Nanobody variants against a zinc finger CGNR domain-containing protein

The target is a zinc finger CGNR domain-containing protein: MAVRAVELCVALLHEQPTVSSVTEVLRRHGEHGDLGLDDSDVAAMRAAAARLRDVLGAGDAGAAAGLLNGLLSEAGRPPRLTSHRGTTSWHLHVDSGDDASWGEWFLASSAMALAVLVADHQRVPGGLCASAGCGRPYLDLGGGSPRRYCSARCATRERVAAHRSRTPR

The starting nanobody, numbered sequentially along its chain: QVQLQESGGGLVQAGGSLRLSCAASGESISIFNMGWYRQAPGKEREFVAAISSVGRTSYRDSVKGRFTISRDNAKNTVYLQMNSLKPEDTAVYYCAAFSYGKSGDTVYWGQGTQVTVSS

A model of the two together, with the target as the first chain:
């Protein structure tokens, strides 16, 4: 769920989103059949994505938790633990009602996924890319050095730029 | 739709090791929570290990410290490293992929691979 949340945020905020492109992302993340997305769904999902991006851009776990608590309060439906009668591992499930919009579902499921990560890791579970002009959200769940860039491409670009600024003419 | 194929099972002496592989096709596993389950003759299928799409792991208590689940998203493959094997680990081992969406939850199963641990 958290990987899906970040990929949707990138598609909605940092790429030119269309009904077709957002539908394709949802299908890559396991949605089947005719999803019935329209332009109002894309607009609502984009608004949700902006708020989720703010969580990943928070300065510390306390700021992220404050934002997430607000999002979870708006979701209106409590999550539940399930194993589907032992056929899966235990996991948190967001029960979207049959009438939940794509925007409502996206916000609730993504906020829950990020909240679990904050609770587990006691920090913001990612960030916004530090490459000049990028700003894409990313996840950082490793035990190593803190990640600063959304991709190896952005990391390489910044290493090259830093090398040139240290090198005389 | 993801298709899963297990391999790496076989016969091994107690105390030995095996590494199971689960190769996925049709879709990238990067979006799925992945798991290993097993079923011994005359018993119900039981949970062995799971790894989330973000790399968080969990294990059945009886395999903790002996088994390690891992994923390689670039190779579209999930592994189960099984060390210090015991006769009670004898079972068919199944790979599973879990998708949790607005339309509902979906589980995709592999065909299974036999693991037999001789005393």
């Amino acid at each position: 769920m958290a990987v899906r949340a970040v990929e949707l945020c990138v598609a909605l905020l940092h790429e030119q989103p269309t009904v077709s492109s957002v539908t394709e992302v949802l299908r890559r993340h396991g949605e089947h059949g005719d999803l019935g997305l329209d332009d109002s769904d894309v607009a609502a999902m984009r608004a949700a994505a902006a708020r989720l991006r703010d969580v990943l851009g928070a300065g510390d776990a306390g700021a992220a938790a404050g934002l997430l608590n607000g999002l979870l309060s708006e979701a209106g439906r409590p999550p539940r633990l399930t194993s589907h009668r032992g056929t899966t591992s235990w996991h948190l499930h967001v029960d979207s009602g049959d009438d939940a919009s794509w925007g409502e579902w996206f916000l609730a499921s993504s906020a829950m996924a990020l909240a679990v990560l904050v609770a587990d890791h006691q920090r913001v579970p990612g960030g916004l890319c530090a490459s000049a002009g990028c700003g894409r959200p990313y996840l950082d769940l490793g035990g190593g050095s803190p990640r600063r860039y959304c991709s190896a491409r952005c990391a390489t670009r910044e290493r090259v730029a830093a090398h040139r600024s240290r090198t005389p003419r | 739709q993801v298709q899963l194929q297990e391999s790496g099972g076989g016969l091994v002496q107690a105390g030995g090791s095996l590494r199971l592989s689960c190769a996925a096709s049709g879709e990238s596993i990067s979006i799925f929570n992945m798991g290993w389950y097993r079923q011994a003759p005359g018993k119900e299928r039981e949970f062995v290990a799971a790894i989330s799409s973000v790399g968080r792991t969990s294990y059945r208590d009886s395999v903790k410290g002996r088994f390690t689940i891992s994923r390689d998203n670039a190779k579209n493959t999930v592994y189960l490293q099984m060390n210090s094997l015991k006769p009670e680990d004898t079972a068919v081992y199944y790979c599973a992929a879990f998708s949790y969406g607005k339309s509902g939850d979906t589980v995709y199963w592999g065909q299974g691979t036999q693991v037999t641990v001789s005393s």

All structures and effects on binding here come from computational prediction, and none is measured.

1. How is the predicted thermodynamic favourability of binding affected by aspartate in place of the binder's Ser103, in CDR3? The starting design has no reliable pose, so this serine has no assignable partners. Computed favourability goes down. The candidate cannot be placed reliably either, and the start remains the running best.

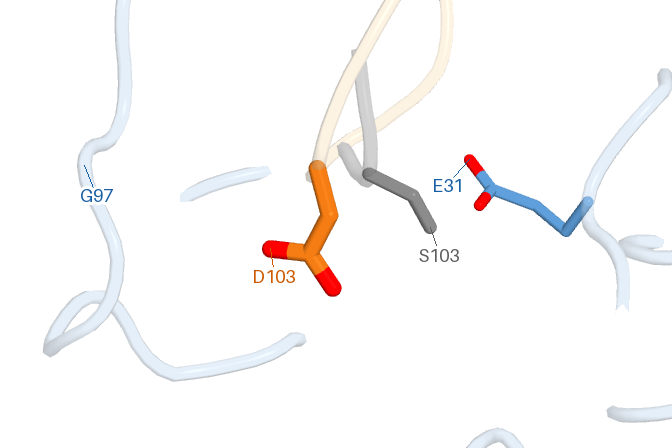
Aspartate (orange) in place of binder Ser103 (gray), with target Glu31 and Gly97 in blue. Only one of the repeated predictions is pictured each time, with dashes for its possible hydrogen bonds; some don't hold up in repeat predictions, and the text doesn't count them.

2. Hypothetically, would isoleucine in place of Val54 (CDR2) and leucine in place of Lys102 (CDR3), neither with known contacts, make this binder worse or better? Worse, by prediction. Both mutations add hydrophobic character, but without a trustworthy pose the loss is unexplained. Neither is kept.

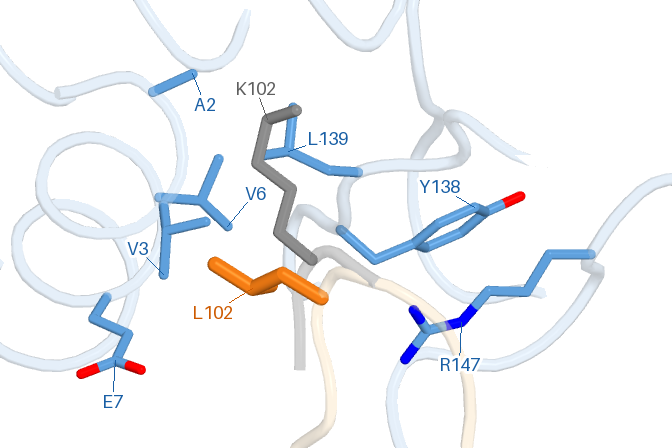
Leucine in place of Lys102, with the old binder overlaid on the new pose and target residues including Val3, Glu7 and Leu139.

3. What is the net effect of aspartate in place of the binder's Gly101, a CDR3 residue whose partners are undefined? A net loss in computed binding, so glycine stays. Aspartate adds charge and restricts the backbone, but the pose is too uncertain to show whether either matters.

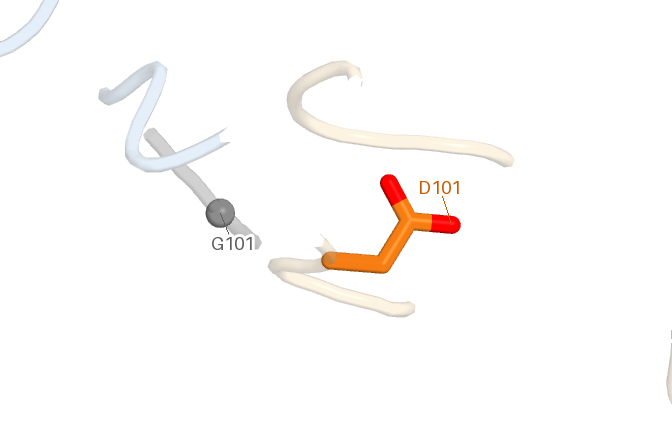
Aspartate in place of Gly101, with the old binder overlaid on the new pose and no target residue near enough to draw.

4. Is the target predicted to be bound less tightly with threonine in place of the binder's Ile31, which sits in CDR1 without established contacts? Yes, modelled binding is weaker. No dependable pose emerges to explain why, and the mutation is dropped.

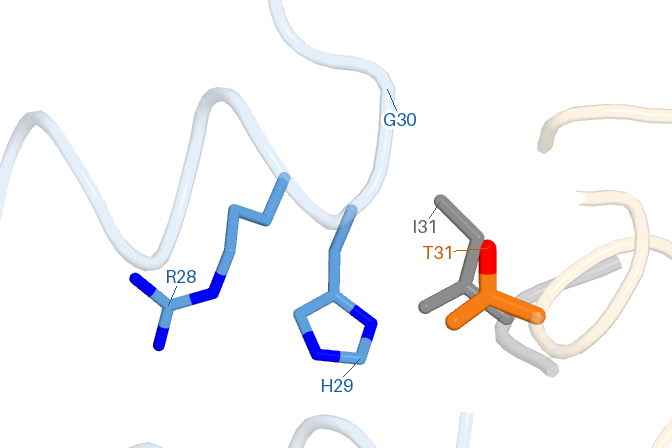
Threonine in place of Ile31, with target Arg28, His29 and Gly30.

5. Judge the candidate with serine in place of the binder's Phe98, a CDR3 residue with unresolved contacts: does computed binding drop? No, it is predicted to hold about steady. Removing the ring leaves the placement uncertain, and the start is still the running best.

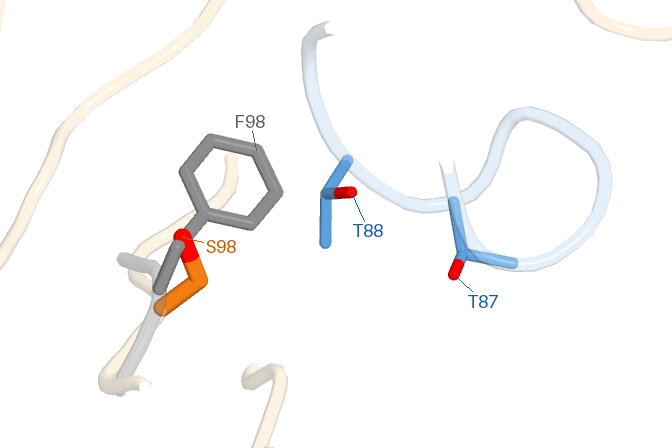
Serine in place of Phe98, with target Thr87 and Thr88.

6. Does it hurt to put asparagine in place of Tyr100 and glutamate in place of Asp105, two binder CDR3 residues without defined partners? Yes, it hurts modelled binding. The mutations come together and give no reliable pose, so neither can be singled out. Both are discarded.

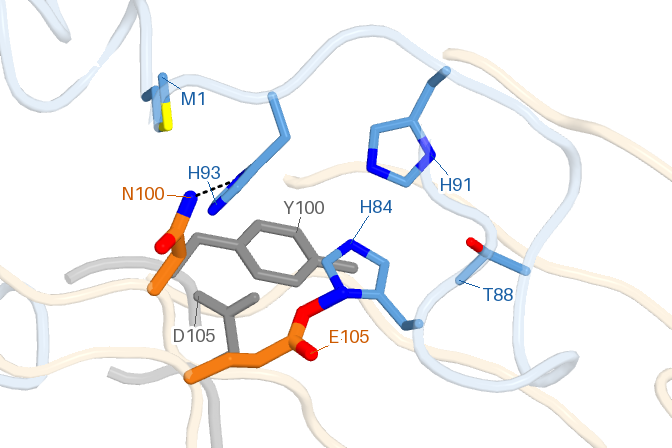
Asparagine in place of Tyr100 and glutamate in place of Asp105, with target Met1, His84, Thr88, His91 and His93.

7. How does the computed favourability of binding respond to aspartate in place of the binder's Ser53, in CDR2, whose contacts are unknown? It is predicted to go up. The binder now has a credible pose, with Asp53 resting against target Met1 and Val3 and hydrogen bonding to the backbone of Ala2 and Val3. A carboxylate probably suits this spot because the start of a helix exposes backbone NH groups. This candidate becomes the running best.

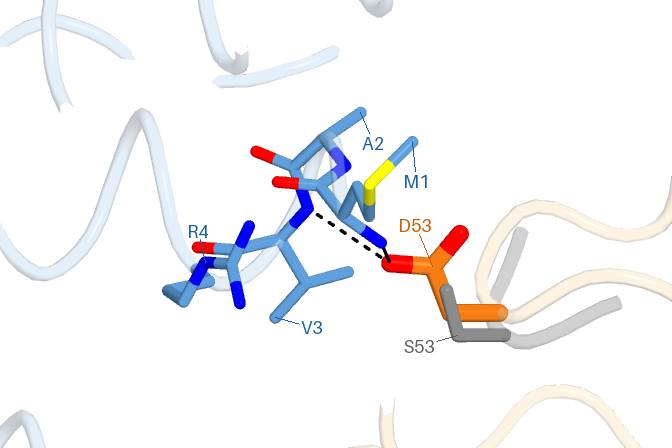
Aspartate in place of Ser53, with target Met1, Ala2, Val3 and Arg4.

8. Would glutamate in place of Phe98, which lies against target Thr88, make this binder worse or better? Far better, by prediction. Glu98 keeps that contact and hydrogen bonds to both the backbone and side chain of target Ser89. Binder Tyr100 also bonds to Ser89, while target Arg28 gains a salt bridge from binder Glu27 and packing from Ile31. Binder Arg56 stops packing against target Asp120. The polar target loop likely rewards an acceptor with enough reach, which neither phenylalanine nor serine offers, although serine is tried only without Asp53. Glu98 is carried forward.

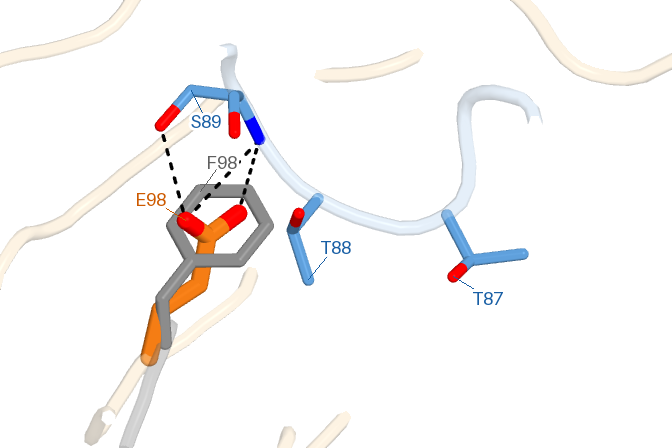
Glutamate in place of Phe98, with target Thr87, Thr88 and Ser89.

9. What is the net effect of serine in place of the binder's Ile31, which contacts target Arg28 and His29, plus threonine in place of its Ser103, which grazes target Glu31? A net gain in predicted binding. Ser31 nestles against target Val3, Arg4 and His29, hydrogen bonding to the histidine. Thr103 hydrogen bonds to target Glu31 and meets Trp102. Binder Phe32 gains contact with His29, while Glu27 loses its salt bridge. A closer fit at either site may be responsible, and both mutations join the running best.

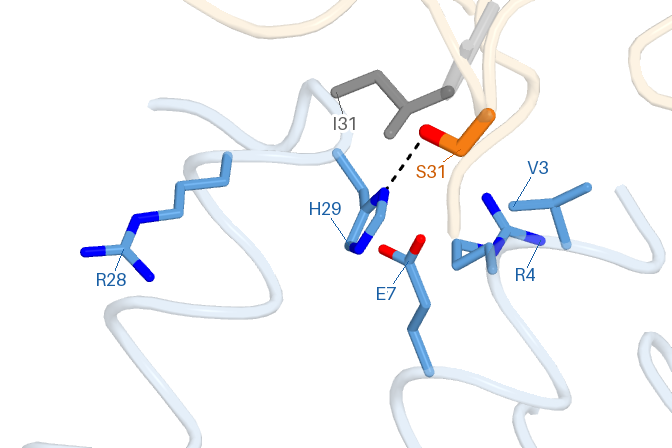
Serine in place of Ile31, with target Val3, Arg4, Glu7, Arg28 and His29.

10. Is the target predicted to be held less tightly with serine in place of the binder's Glu27, a CDR1 residue leaning on target Arg28? No, it is expected to be held about equally tightly. Ser27 makes no lasting contact, which suggests that the glutamate's packing contributes little. The running best keeps Glu27.

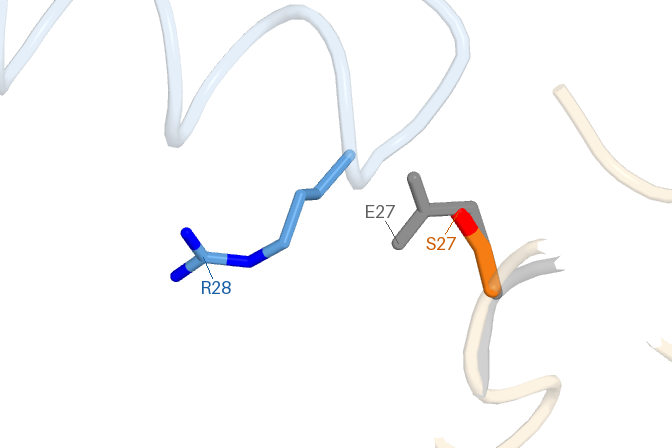
Serine in place of Glu27, with target Arg28.

11. Judge leucine in place of the binder's Asp105, which hydrogen bonds to target His84, His91 and His93 and sits against His84: is binding expected to drop? Yes, computed binding drops. Leucine retains only the His84 packing. Binder Glu98 and framework Tyr37 lose their bonds to target Ser89, although Tyr37 picks up target Thr87 and binder Phe32 reaches target Gly30. The histidine cluster seems to need a polar partner, and Asp105 stays.

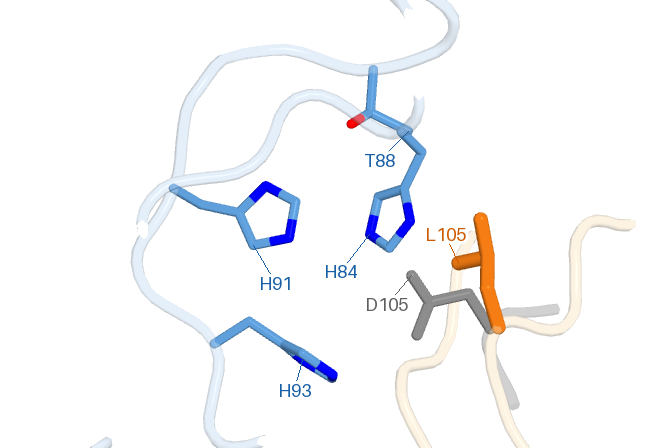
Leucine in place of Asp105, with target His84, Thr88, His91 and His93.

12. Is the binder hurt by tyrosine in place of Glu27, which rests on target Arg28, together with serine in place of Val107, a CDR3 residue skimming target Thr87 and Thr88? Yes, predicted binding suffers greatly. Tyr27 only brushes target Arg27 and Arg28, while Ser107 hydrogen bonds to the Thr87 backbone. Binder Ser31 loses target Val3 and Arg4, and binder Phe32 loses target His29. The bulky tyrosine may unsettle CDR1, but Ser107 could also be responsible. Neither is kept.

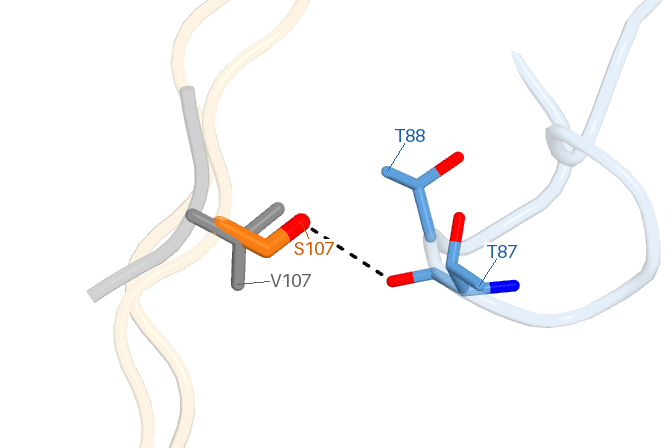
Serine in place of Val107, with target Thr87 and Thr88.

13. How is modelled favourability affected by tyrosine in place of the binder's Phe32, which lies against target His29, and isoleucine in place of its Arg56, which forms a salt bridge from CDR2 to target Asp120? It falls steeply in the prediction. Tyr32 merely grazes target Met1 and Gly30, and Ile56 contacts target His121. Binder Ser31 trades its packing against target Val3 and Arg4 for a bond to the Arg28 backbone, and binder Glu27 loses Arg28. The missing charge pair, a displaced CDR1 or both could explain the fall. The running best is unchanged.

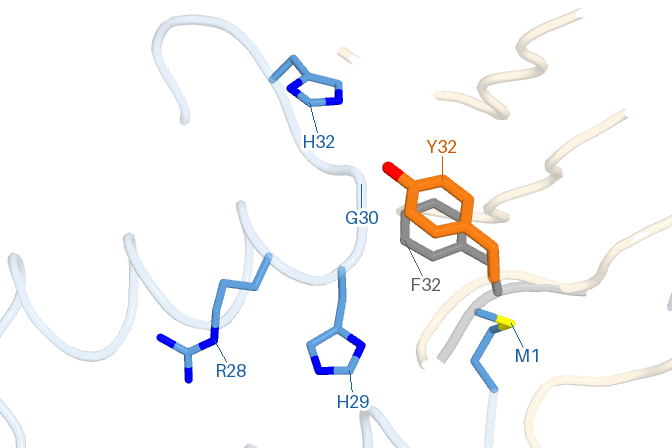
Tyrosine in place of Phe32, with target Met1, Arg28, His29, Gly30 and His32.

14. Hypothetically, would isoleucine in place of Asp53 make this binder worse or better? The aspartate hydrogen bonds to the backbone of target Met1, Ala2 and Val3, and lies against Met1 and Val3. Modelled binding is far worse, and the pose becomes unreliable. Isoleucine's side chain cannot accept hydrogen bonds, so it probably removes an anchor. Asp53 is retained.

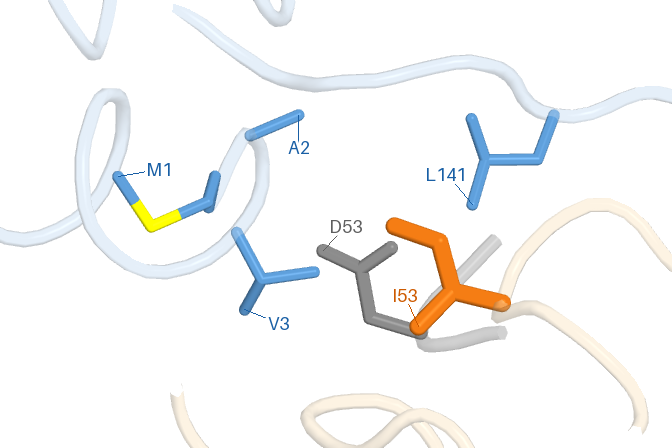
Isoleucine in place of Asp53, with target Met1, Ala2, Val3 and Leu141.

15. What is the net effect of glutamine in place of the binder's Ser30 (CDR1) and phenylalanine in place of its Tyr108 (CDR3)? The serine lightly touches target Val3 and Glu7, and the tyrosine both packs against and hydrogen bonds to target His32. The prediction is a net loss in binding. Gln30 bonds to Glu7, and Phe108 contacts target Gly30 and His32 without a hydrogen bond. Binder Thr106 also loses its bond to the Gly30 backbone. The missing hydroxyl may outweigh the new bond, though neither mutation is tested alone. Both are dropped.

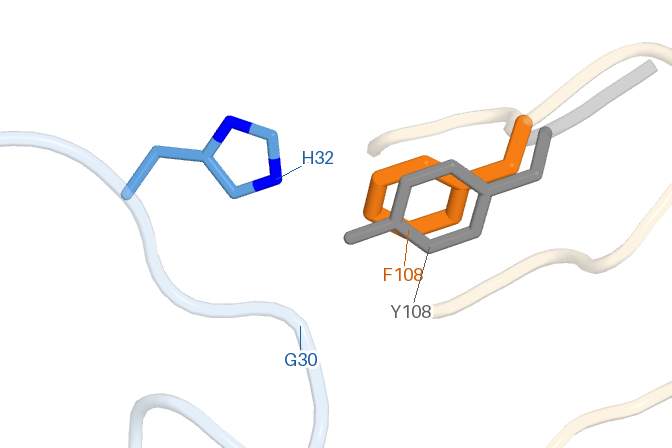
Phenylalanine in place of Tyr108, with target Gly30 and His32.

16. Is the target predicted to be bound less tightly with leucine in place of the binder's Tyr100? This tyrosine sits against target Met1 and His91, hydrogen bonds to Ser89, and uses its backbone to bond to Arg4. Yes, computed binding is far weaker. Leucine preserves the packing and backbone bond but loses Ser89. Binder Glu27, Ser31 and Phe32 also lose packing against target Arg28, Arg4 and His29, respectively. The ring and hydroxyl plausibly help seat both loops, and Tyr100 stays.

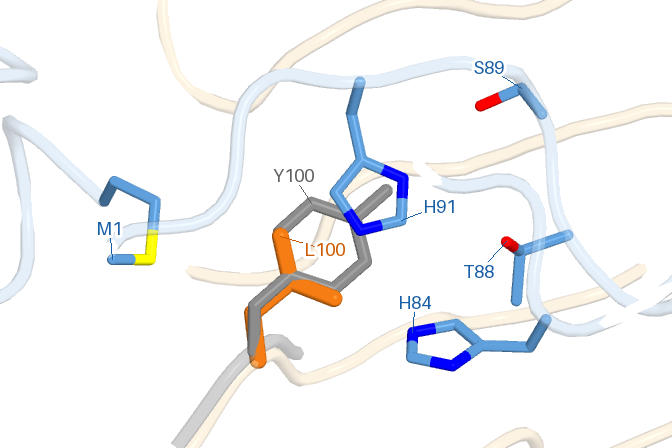
Leucine in place of Tyr100, with target Met1, His84, Thr88, Ser89 and His91.

17. Judge valine in place of the binder's Asp53, the hydrogen bond partner of the target's first three residues: does modelled binding drop? Yes, it is predicted to drop sharply. Val53 touches only target Val3. Binder Ser31 slips off target Val3 and Arg4, and binder Phe32 off target His29. As with isoleucine, a hydrocarbon apparently cannot replace the carboxylate at this helix end, and the candidate is set aside.

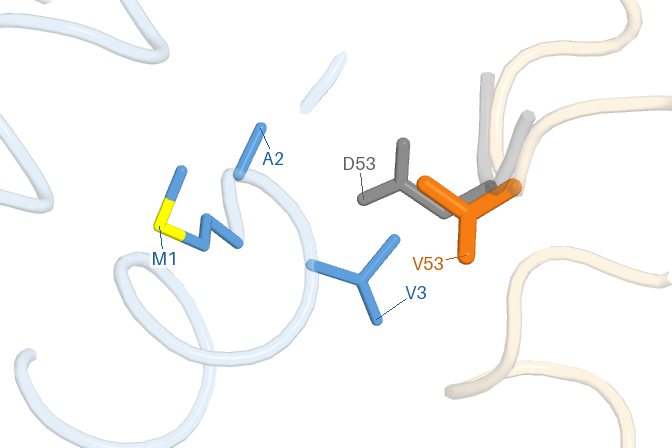
Valine in place of Asp53, with target Met1, Ala2 and Val3.

18. Does leucine in place of the binder's Ser99, a CDR3 residue hydrogen bonded to the backbone of target His29, hurt computed binding? Yes, it is predicted to hurt badly. Leu99 lies against His29 without that bond. Binder Thr106 gains a hydrogen bond to target His32, but binder Glu27 loses target Arg28, and Ser31 loses target Val3 and Arg4. The larger side chain may push CDR1 away. Ser99 is retained.

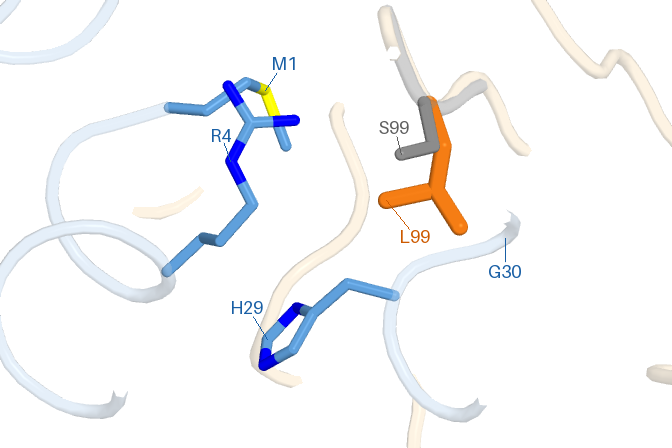
Leucine in place of Ser99, with target Met1, Arg4, His29 and Gly30.

The best design overall is candidate 9, which carries Ser31, Asp53, Glu98 and Thr103. It has a confidently modelled interface and is predicted to bind far better than the start: QVQLQESGGGLVQAGGSLRLSCAASGESISSFNMGWYRQAPGKEREFVAAISDVGRTSYRDSVKGRFTISRDNAKNTVYLQMNSLKPEDTAVYYCAAESYGKTGDTVYWGQGTQVTVSS

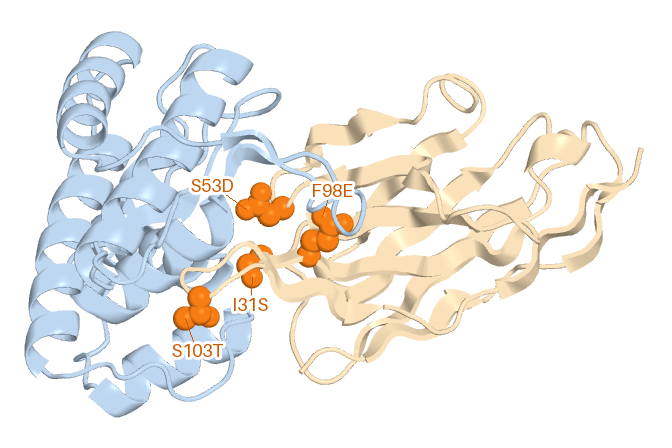
The whole final complex, with the target pale blue, the binder pale orange and the side chains that differ from the start as orange spheres.

Against this target, the predictions favour acidic binder side chains at three sites: Asp53 at the target's N-terminal backbone, Glu98 at target Ser89, and Asp105 among target His84, His91 and His93. They also favour a small polar Ser99 beside target His29, and Tyr100, which combines packing with a bond to Ser89.

Evidence from paired mutations is less specific. It supports the binder's small hydroxyl residues Ser31 and Thr103, along with Phe32 against target His29, Arg56 opposite target Asp120, and Tyr108 at target His32. Binder position 27 tolerates serine.

The changes to avoid are aliphatic replacements at binder positions 53, 99, 100 and 105. Each removes hydrogen bonding and lowers predicted binding, even where some packing survives.